Scientist: A tryptophan stands out on one helix of this site, in a DUF7684 family protein from Sphingomonadales.

The target's sequence is: MTPEYIWVRPGGPMPDLGPEPYLLLLVAEQGVEPEWRNELADHMIATGCFYFCAWGVDCTIWHDCVDMAVLEKFDFQDVPDEEFVMTTWHENEPLEEAMWFAHHCAGHPVTVFERCHILHLAQNAEQQRMLARYNAAVHAPLDEKGNAPWDGKGKEVRSP

The starting 63-residue minibinder is: GLDERVERFFEQLMRQFLEILEEHEDDEERVEKVKEAFEQQIVNYIRIRINAQQYKKEFEERR

Predicted complex (target, then binder):
Amino acid sequence: MTPEYIWVRPGGPMPDLGPEPYLLLLVAEQGVEPEWRNELADHMIATGCFYFCAWGVDCTIWHDCVDMAVLEKFDFQDVPDEEFVMTTWHENEPLEEAMWFAHHCAGHPVTVFERCHILHLAQNAEQQRMLARYNAAVHAPLDEKGNAPWDGKGKEVRSP
Amino acid sequence: GLDERVERFFEQLMRQFLEILEEHEDDEERVEKVKEAFEQQIVNYIRIRINAQQYKKEFEERR
Repeated sequence: MTPEYIWVRPGGPMPDLGPEPYLLLLVAEQGVEPEWRNELADHMIATGCFYFCAWGVDCTIWHDCVDMAVLEKFDFQDVPDEEFVMTTWHENEPLEEAMWFAHHCAGHPVTVFERCHILHLAQNAEQQRMLARYNAAVHAPLDEKGNAPWDGKGKEVRSP
Repeated sequence: GLDERVERFFEQLMRQFLEILEEHEDDEERVEKVKEAFEQQIVNYIRIRINAQQYKKEFEERR
């Protein structure tokens, strides 16, 4: 499944993510206001997120916010398995490890994902660079330190 | 019931997890990462399905 790159600026408008079931990898390069973080989490739940991988700034808070958005949807009552959202956080590791995990390991016991999003939370968009990093990370074995085996030649953006 | 739903959910999750582990069993760092993620899933499932009010309280205290 090839990811779709989606850029969002901190505090910006909610991105178009749905409506089909999706996996989302958040690449958070900046902090955000708590209320905007809650709004984006609510938006993800409303648009069909079933697996949420958080990497970057405040990734543990992001994972909890998505869990809270699911619980709030059900008034902190029983969440049906077909509505359950899998969440992970990827602290203290390179982005390539989180990309590898999202690609090879993300699955839901009862729902099949139809889409995969990389949601890049940053001041500036970096689509070509981000997709190149993703492709390298998921198709190459990691070195002994858990990093993708890059020699620096592949960090330049390539024109489609 | 709930007990049956929990059992089926974890059976499917365990099957997926074991397939991933077997596929990468020779890479110790990746095996460890997958185990950590699986543990996260179990804890989160219990928090959300069984201990939702306690999870809410813990989340609010971490603010």

Colleague: All structures and outcomes here are model predictions, with no experimental test behind them. That tryptophan is target W100. Substituted residues are the binder's, and their partners are the target's. We compare each mutant with the reference, the best design so far.

Scientist: Take Q41A/I48F/K56S. Q41 hydrogen-bonds to Y51 and the T87 backbone, I48 sits against D67, L71, V79 and F84, and K56 against F76.

Colleague: The modelled interaction gets much weaker. F48 adds V70, but A41 and S56 hardly reach the target. Losing glutamine's hydrogen bonds may outweigh the extra packing.

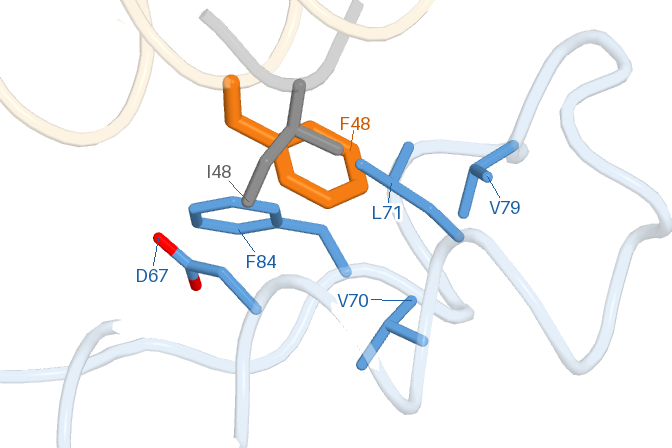
I48F, old side chain gray and new orange, with target D67, V70, L71, V79 and F84 in blue. Here and below, any dashes link polar atoms that lie close in one sampled model; the discussion ignores those that don't recur across predictions.

Scientist: And H24F/A52Q/F59K? H24 touches W100, A52 touches L71, and F59 covers D64, C65 and M68.

Colleague: That is expected to hurt badly. F24 adds H104 and Q52 bonds to the Q77 backbone, but K59 trades packing for a D75 salt bridge. The binder shifts and its Y55 loses D64, a possible cost.

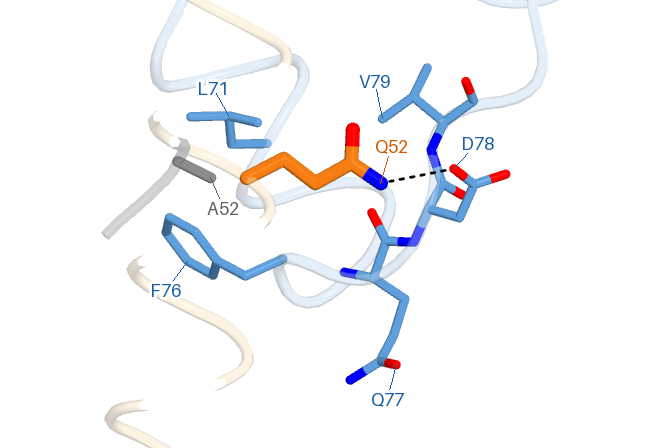
A52Q with target L71, F76, Q77 and V79.

Scientist: What about E29Q/Y45W/A52D? E29 has no stable partner, Y45 bonds to D81 and touches F84, and A52 meets L71.

Colleague: Predicted binding falls sharply. W45 keeps F84 but loses the D81 bond, while Q29 and D52 hold nothing steadily. A carboxylate probably suits the leucine's neighborhood poorly.

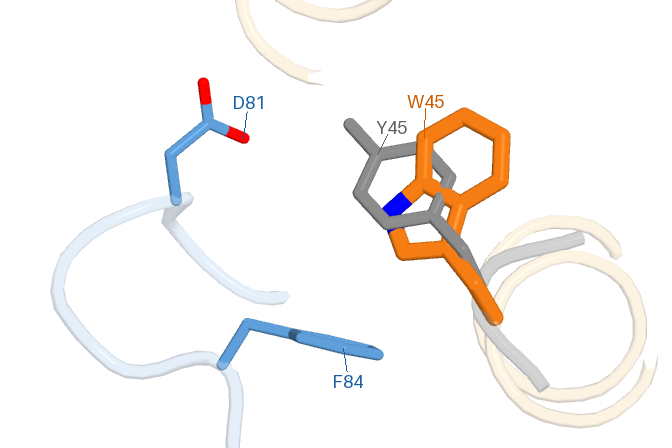
Y45W with target D81 and F84.

Scientist: Q41A/F59K/R62E replaces Q41 and F59 again, plus R62, which pairs with D64.

Colleague: The modelled interaction is far weaker. A41 loses its hydrogen bonds, K59 retains only M68, and E62 has no partner, plausibly repelled by D64.

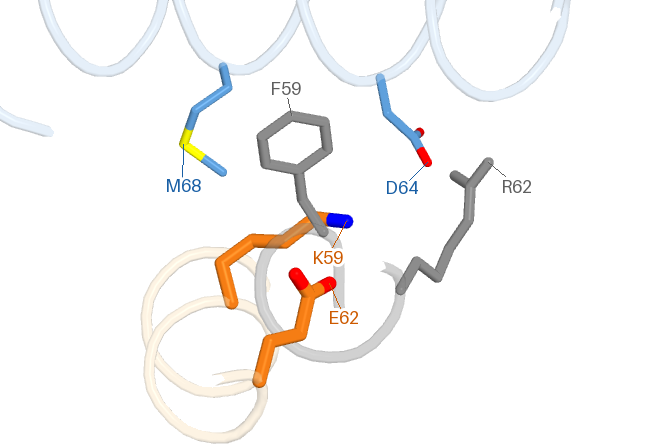
F59K/R62E with target D64 and M68, the old binder overlaid on the new pose.

Scientist: How does Q40L/Y55L/K56R fare? Q40 bonds to the W89 backbone, Y55 contacts D64, D67, M68 and L71, and K56 touches F76.

Colleague: It is expected to hurt considerably. R56 gains a D75 salt bridge, but L55 keeps only L71, and L40 packs without its backbone bond. The leucines' inability to replace those hydrogen bonds may explain it.

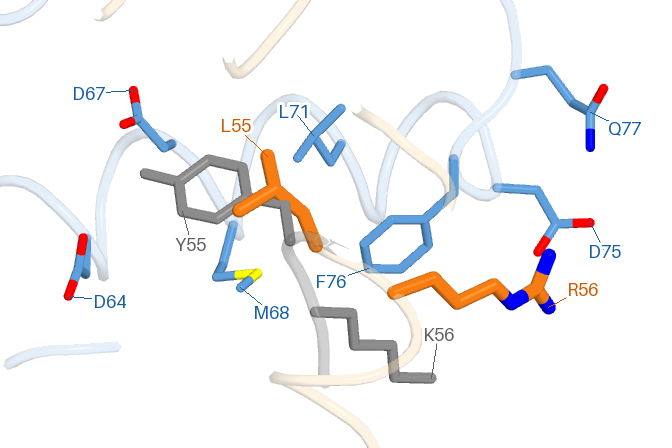
Y55L/K56R with target D64, D67, M68, L71, D75 and F76.

Scientist: And Q40Y/A52Q/K56S, changing the residues at W89, L71 and F76?

Colleague: The modelled interaction gets stronger, and this becomes the reference. In a shifted pose, Y40 keeps the W89 backbone bond while packing against T88 and F101. Q52 adds V79, and S56 bonds to the F76 backbone. Tyrosine's combination of ring and hydroxyl seems apt, though no substitution is isolated.

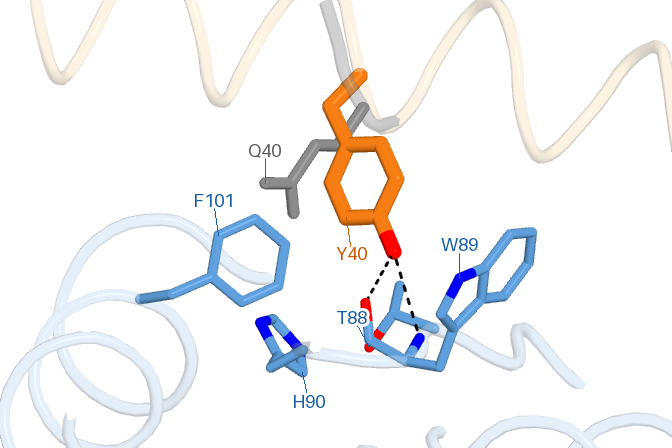
Q40Y with target T88, W89, H90 and F101, the old binder overlaid on the new pose.

Scientist: From there, R5N/Q16H/Q52M? R5 pairs with D78, Q16 bonds to the backbone of H104, C105 and A106, and Q52 touches L71 and V79.

Colleague: Predicted binding drops steeply. M52 still packs, on V70 and L71, but N5 and H16 only graze the target. The lost salt bridge and backbone bonds are likely causes.

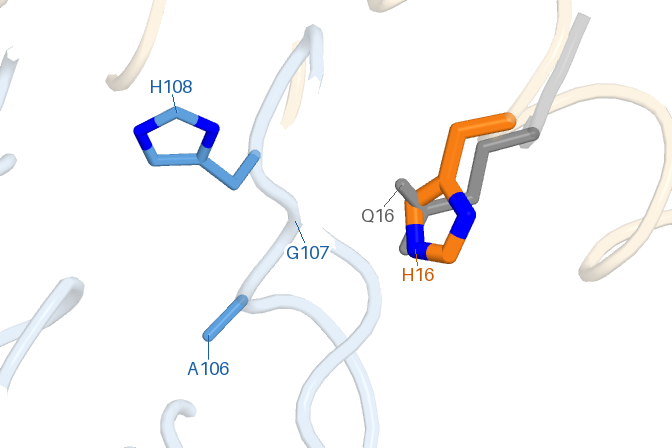
Q16H with target A106, G107 and H108, the old binder overlaid on the new pose.

Scientist: What of I20H/E29Q/Q52Y? I20 brushes H104, E29 is unengaged, and Q52 lies on L71 and V79.

Colleague: The modelled interaction is essentially unchanged, so the reference stays. H20 remains marginal, Q29 bonds to the E144 and G146 backbone, and Y52 adds D67 and F84. Binder Y40 loses its W89 bond, perhaps offsetting those gains.

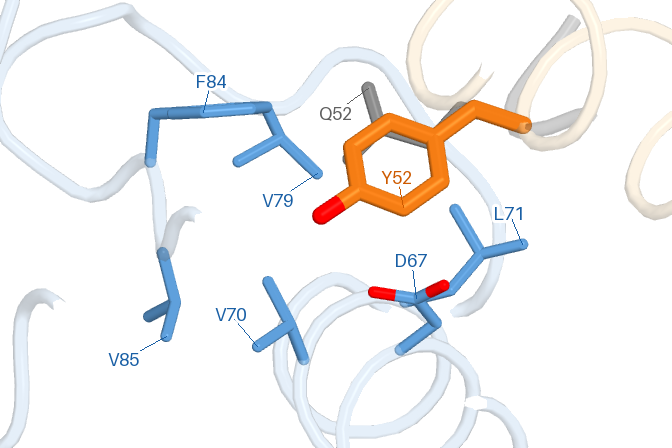
Q52Y with target D67, L71, V79 and F84.

Scientist: Consider E23S/Q41K/N44L. E23 has no steady partner. Q41 now bonds to Y51 and the C105 and G107 backbone, while N44 touches M86 and bonds to the T87 backbone.

Colleague: This is expected to hurt greatly, and no reliable binding arrangement emerges. Lysine's side chain can donate hydrogen bonds but cannot accept them, so it may be a poor replacement for Q41.

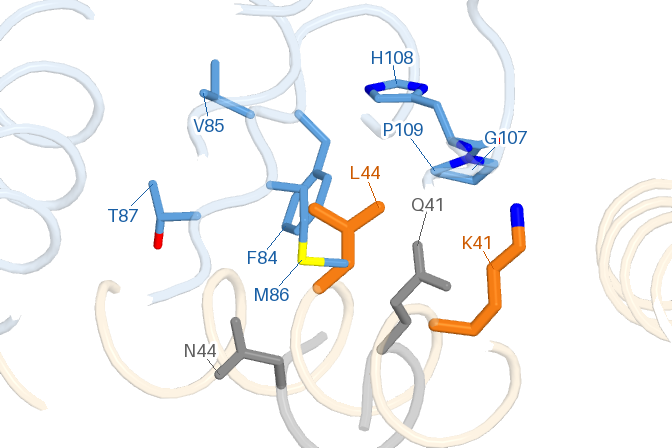
Q41K/N44L overlaid on the earlier pose, with target M86, T87, G107 and H108.

Scientist: And Q41A/N44R/F59K? It changes the same glutamine and asparagine, plus F59, now against F76.

Colleague: The modelled interaction weakens greatly. The binder moves and R44 pairs with D67, but A41 and K59 scarcely make contact. One salt bridge apparently cannot compensate.

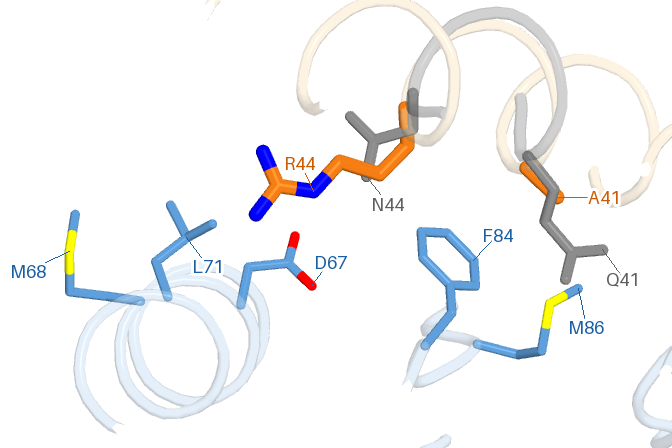
N44R/Q41A with target D67, F84 and M86, the old binder overlaid on the new pose.

Scientist: How about R30K/N44L/S56Q? R30 rests on W100, N44 bonds to the T87 backbone, and S56 to that of F76.

Colleague: Predicted binding holds about level, and we keep the reference. K30 stays on W100, L44 packs against M86 and T88, and Q56 bonds to the Q77 backbone. N44L thus seems tolerable, pointing to Q41K as the earlier problem.

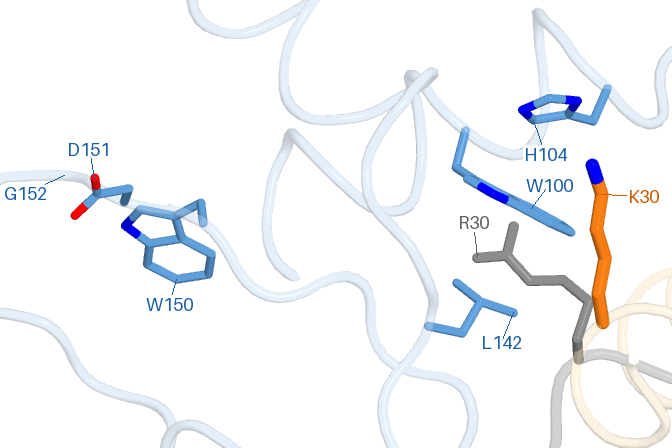
R30K with target W100, H104 and L142.

Scientist: Y40H/Y45L/Y55M replaces the tyrosines at T88, W89 and F101, at D81, F84 and M86, and at M68 and L71.

Colleague: A large loss is predicted, with no dependable placement of the binder. Giving up so much aromatic surface probably matters, but the blame cannot be divided.

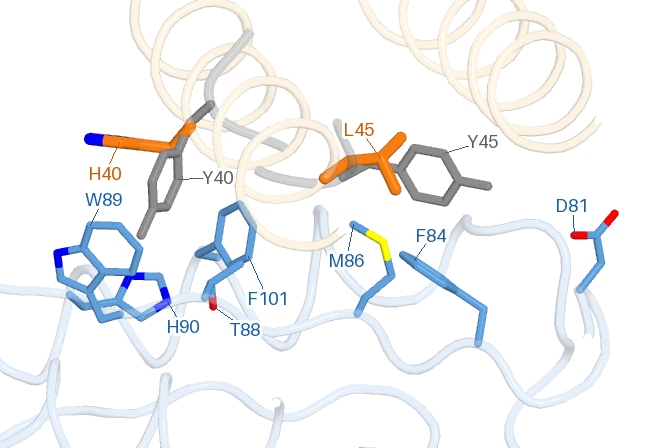
Y45L/Y40H with target D81, F84, M86, T88, W89 and F101.

Scientist: What does R5Q/A37G/N44D do? R5 pairs with D78, A37 touches F101 and C105, and N44 meets M86 and T87.

Colleague: The modelled interaction gets weaker. Q5 loses the salt bridge, G37 makes only faint contact, and D44 keeps just M86. Removing a positive charge and adding a negative one may be unfavorable beside so many target aspartates.

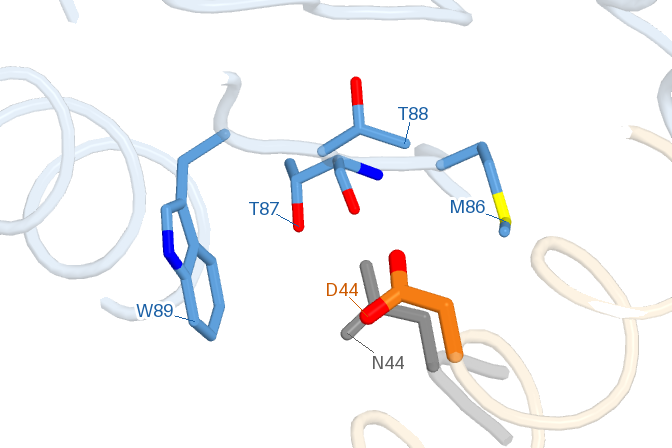
N44D with target M86, T87 and T88.

Scientist: And R5Q/Q41A/F59K, at the contacts with D78, with Y51, C105 and G107, and with F76?

Colleague: It is expected to hurt severely, and the binder's position becomes uncertain. Every mutant lacking Q41 has fared much worse, suggesting an anchor, although other substitutions always accompany its loss.

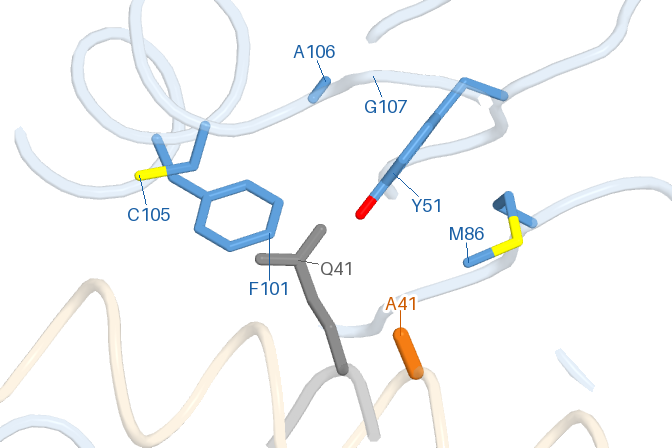
Q41A with target Y51, F101, C105 and G107.

Scientist: What about R8Y/I48V/Q52V? R8 pairs with D81 and E82, I48 sits on F84 and M86, and Q52 on L71 and V79.

Colleague: The modelled interaction gets much weaker. In a displaced pose, Y8 touches only V110, V48 swaps M86 for D67, and V52 loses V79. Lost charge pairing and shorter side chains could both contribute.

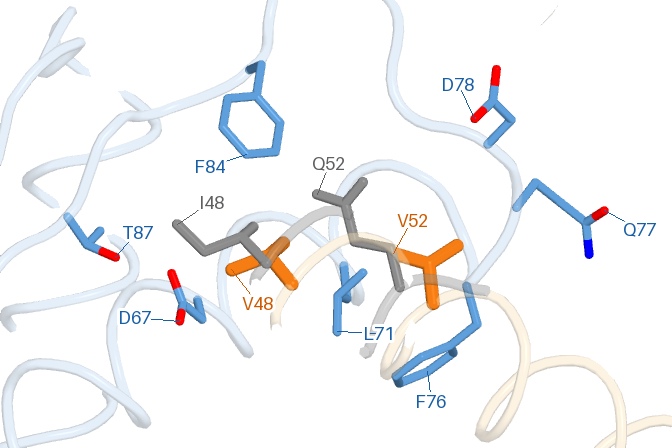
I48V/Q52V with target D67, L71 and F84.

Scientist: Then Q41K/R49V/Q52W? Besides Q41 at Y51 and Q52 at L71, it replaces R49, which holds D81, F84 and the V79 backbone.

Colleague: Predicted binding suffers heavily, with no trustworthy arrangement to inspect. Disrupting two polar networks together is a plausible cause.

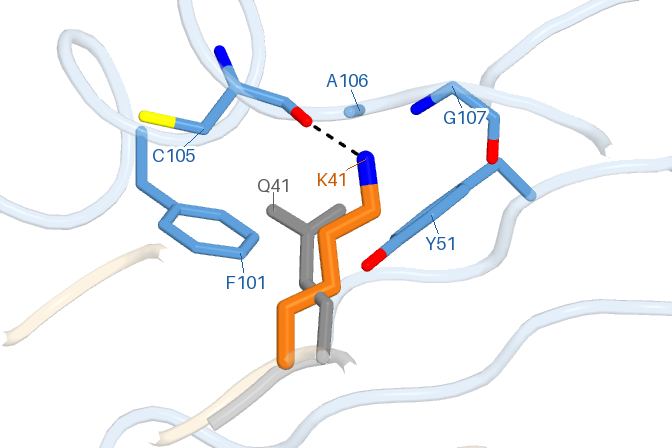
Q41K with target Y51, F101, C105 and G107.

Scientist: And F17R/R30F/A37G? F17 has no lasting contact, R30 lies on W100, and A37 on F101 and C105.

Colleague: That is expected to help, giving a new reference. R17 bonds to the backbone of H103, H104 and A106, and F30 packs against both W100 and H104, while G37 hardly touches the target. Arginine probably suits the carbonyls exposed at this helix end, and phenylalanine the neighboring rings, though their contributions are inseparable.

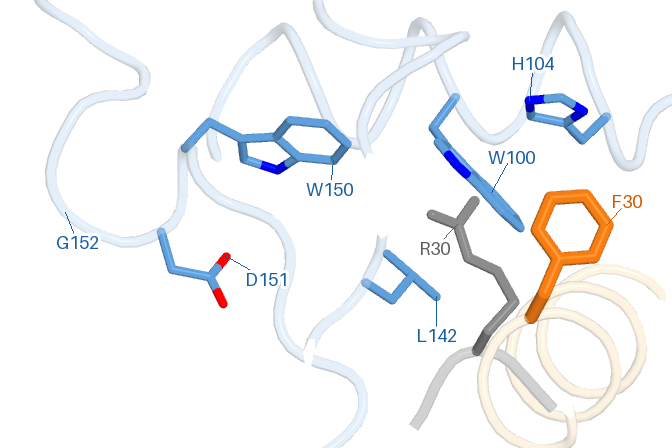
R30F with target W100, H104 and L142.

Scientist: What follows from L13V/F30Y/E60R? L13 touches G107, F30 covers W100 and H104, and E60 skims Q77.

Colleague: The modelled interaction weakens. V13 adds H108, Y30 adds a bond to H104, and R60 is unengaged. These contacts don't explain the decline, though binder F9 loses G107 and H108.

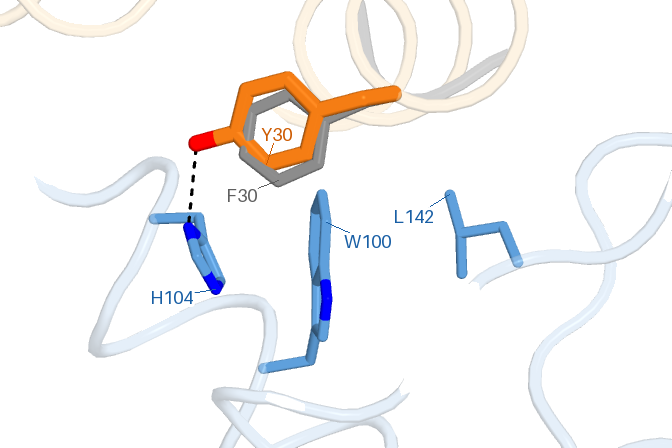
F30Y with target W100, H104 and L142.

Scientist: And Y40F/R47Y/R49V? Y40 bonds to the W89 backbone, R47 to H63, D67 and T87, and R49 to D78, V79 and D81.

Colleague: This is expected to hurt a great deal. The binder shifts, F40 ends up on F84, and neither Y47 nor V49 finds a stable partner. Losing a hydroxyl and both arginines' salt bridges likely unseats the helix.

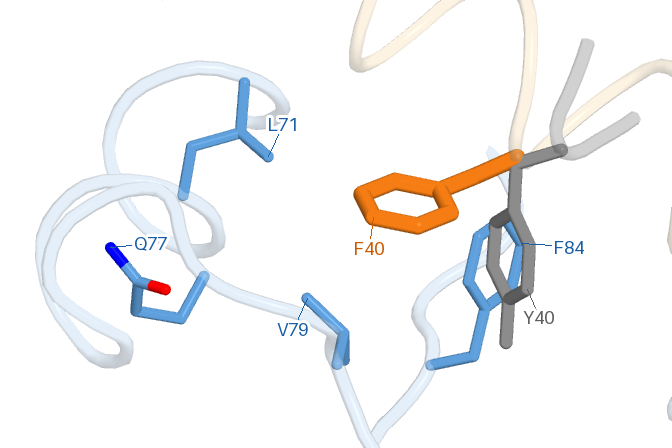
Y40F with target L71, Q77, V79 and F84, the old binder overlaid on the new pose.

Scientist: Which design comes out best?

Colleague: The one carrying Q40Y/A52Q/K56S and F17R/R30F/A37G. Its modelled interaction is far stronger than the starting design's, and its interface is confidently predicted.

Its sequence is: GLDERVERFFEQLMRQRLEILEEHEDDEEFVEKVKEGFEYQIVNYIRIRINQQQYSKEFEERR

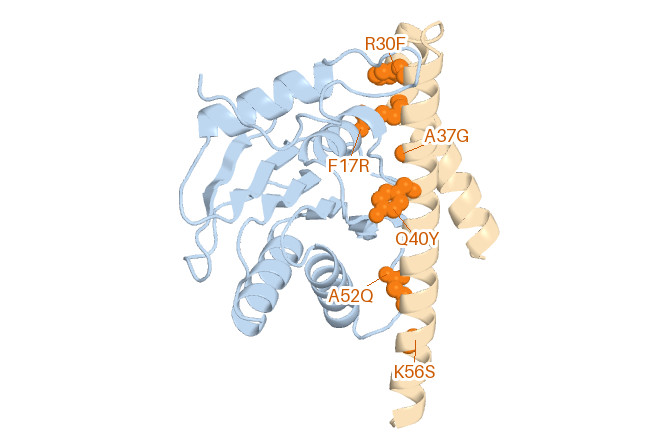
The final complex, target pale blue and binder pale orange, with side chains that differ from the start as orange spheres.

Scientist: So what does this target want?

Colleague: The predictions favor hydrogen bonding from binder Q41 to target Y51 and the C105 and G107 backbone, with binder Q16 and R17 gripping nearby backbone. They favor arginines at binder positions 5, 47 and 49, facing target D67, D78 and D81. Aromatics supply packing: binder F30 on W100 and H104, Y40 on T88 and F101, Y45 on F84 and M86, Y55 on M68 and L71, and F59 on F76. Binder positions 44 and 56 appear more flexible.

They argue against replacing Q41, stripping those arginines, exchanging the tyrosines for nonaromatic residues, or adding acids near the target's aspartates. Since the substitutions come in groups, these preferences remain inferences.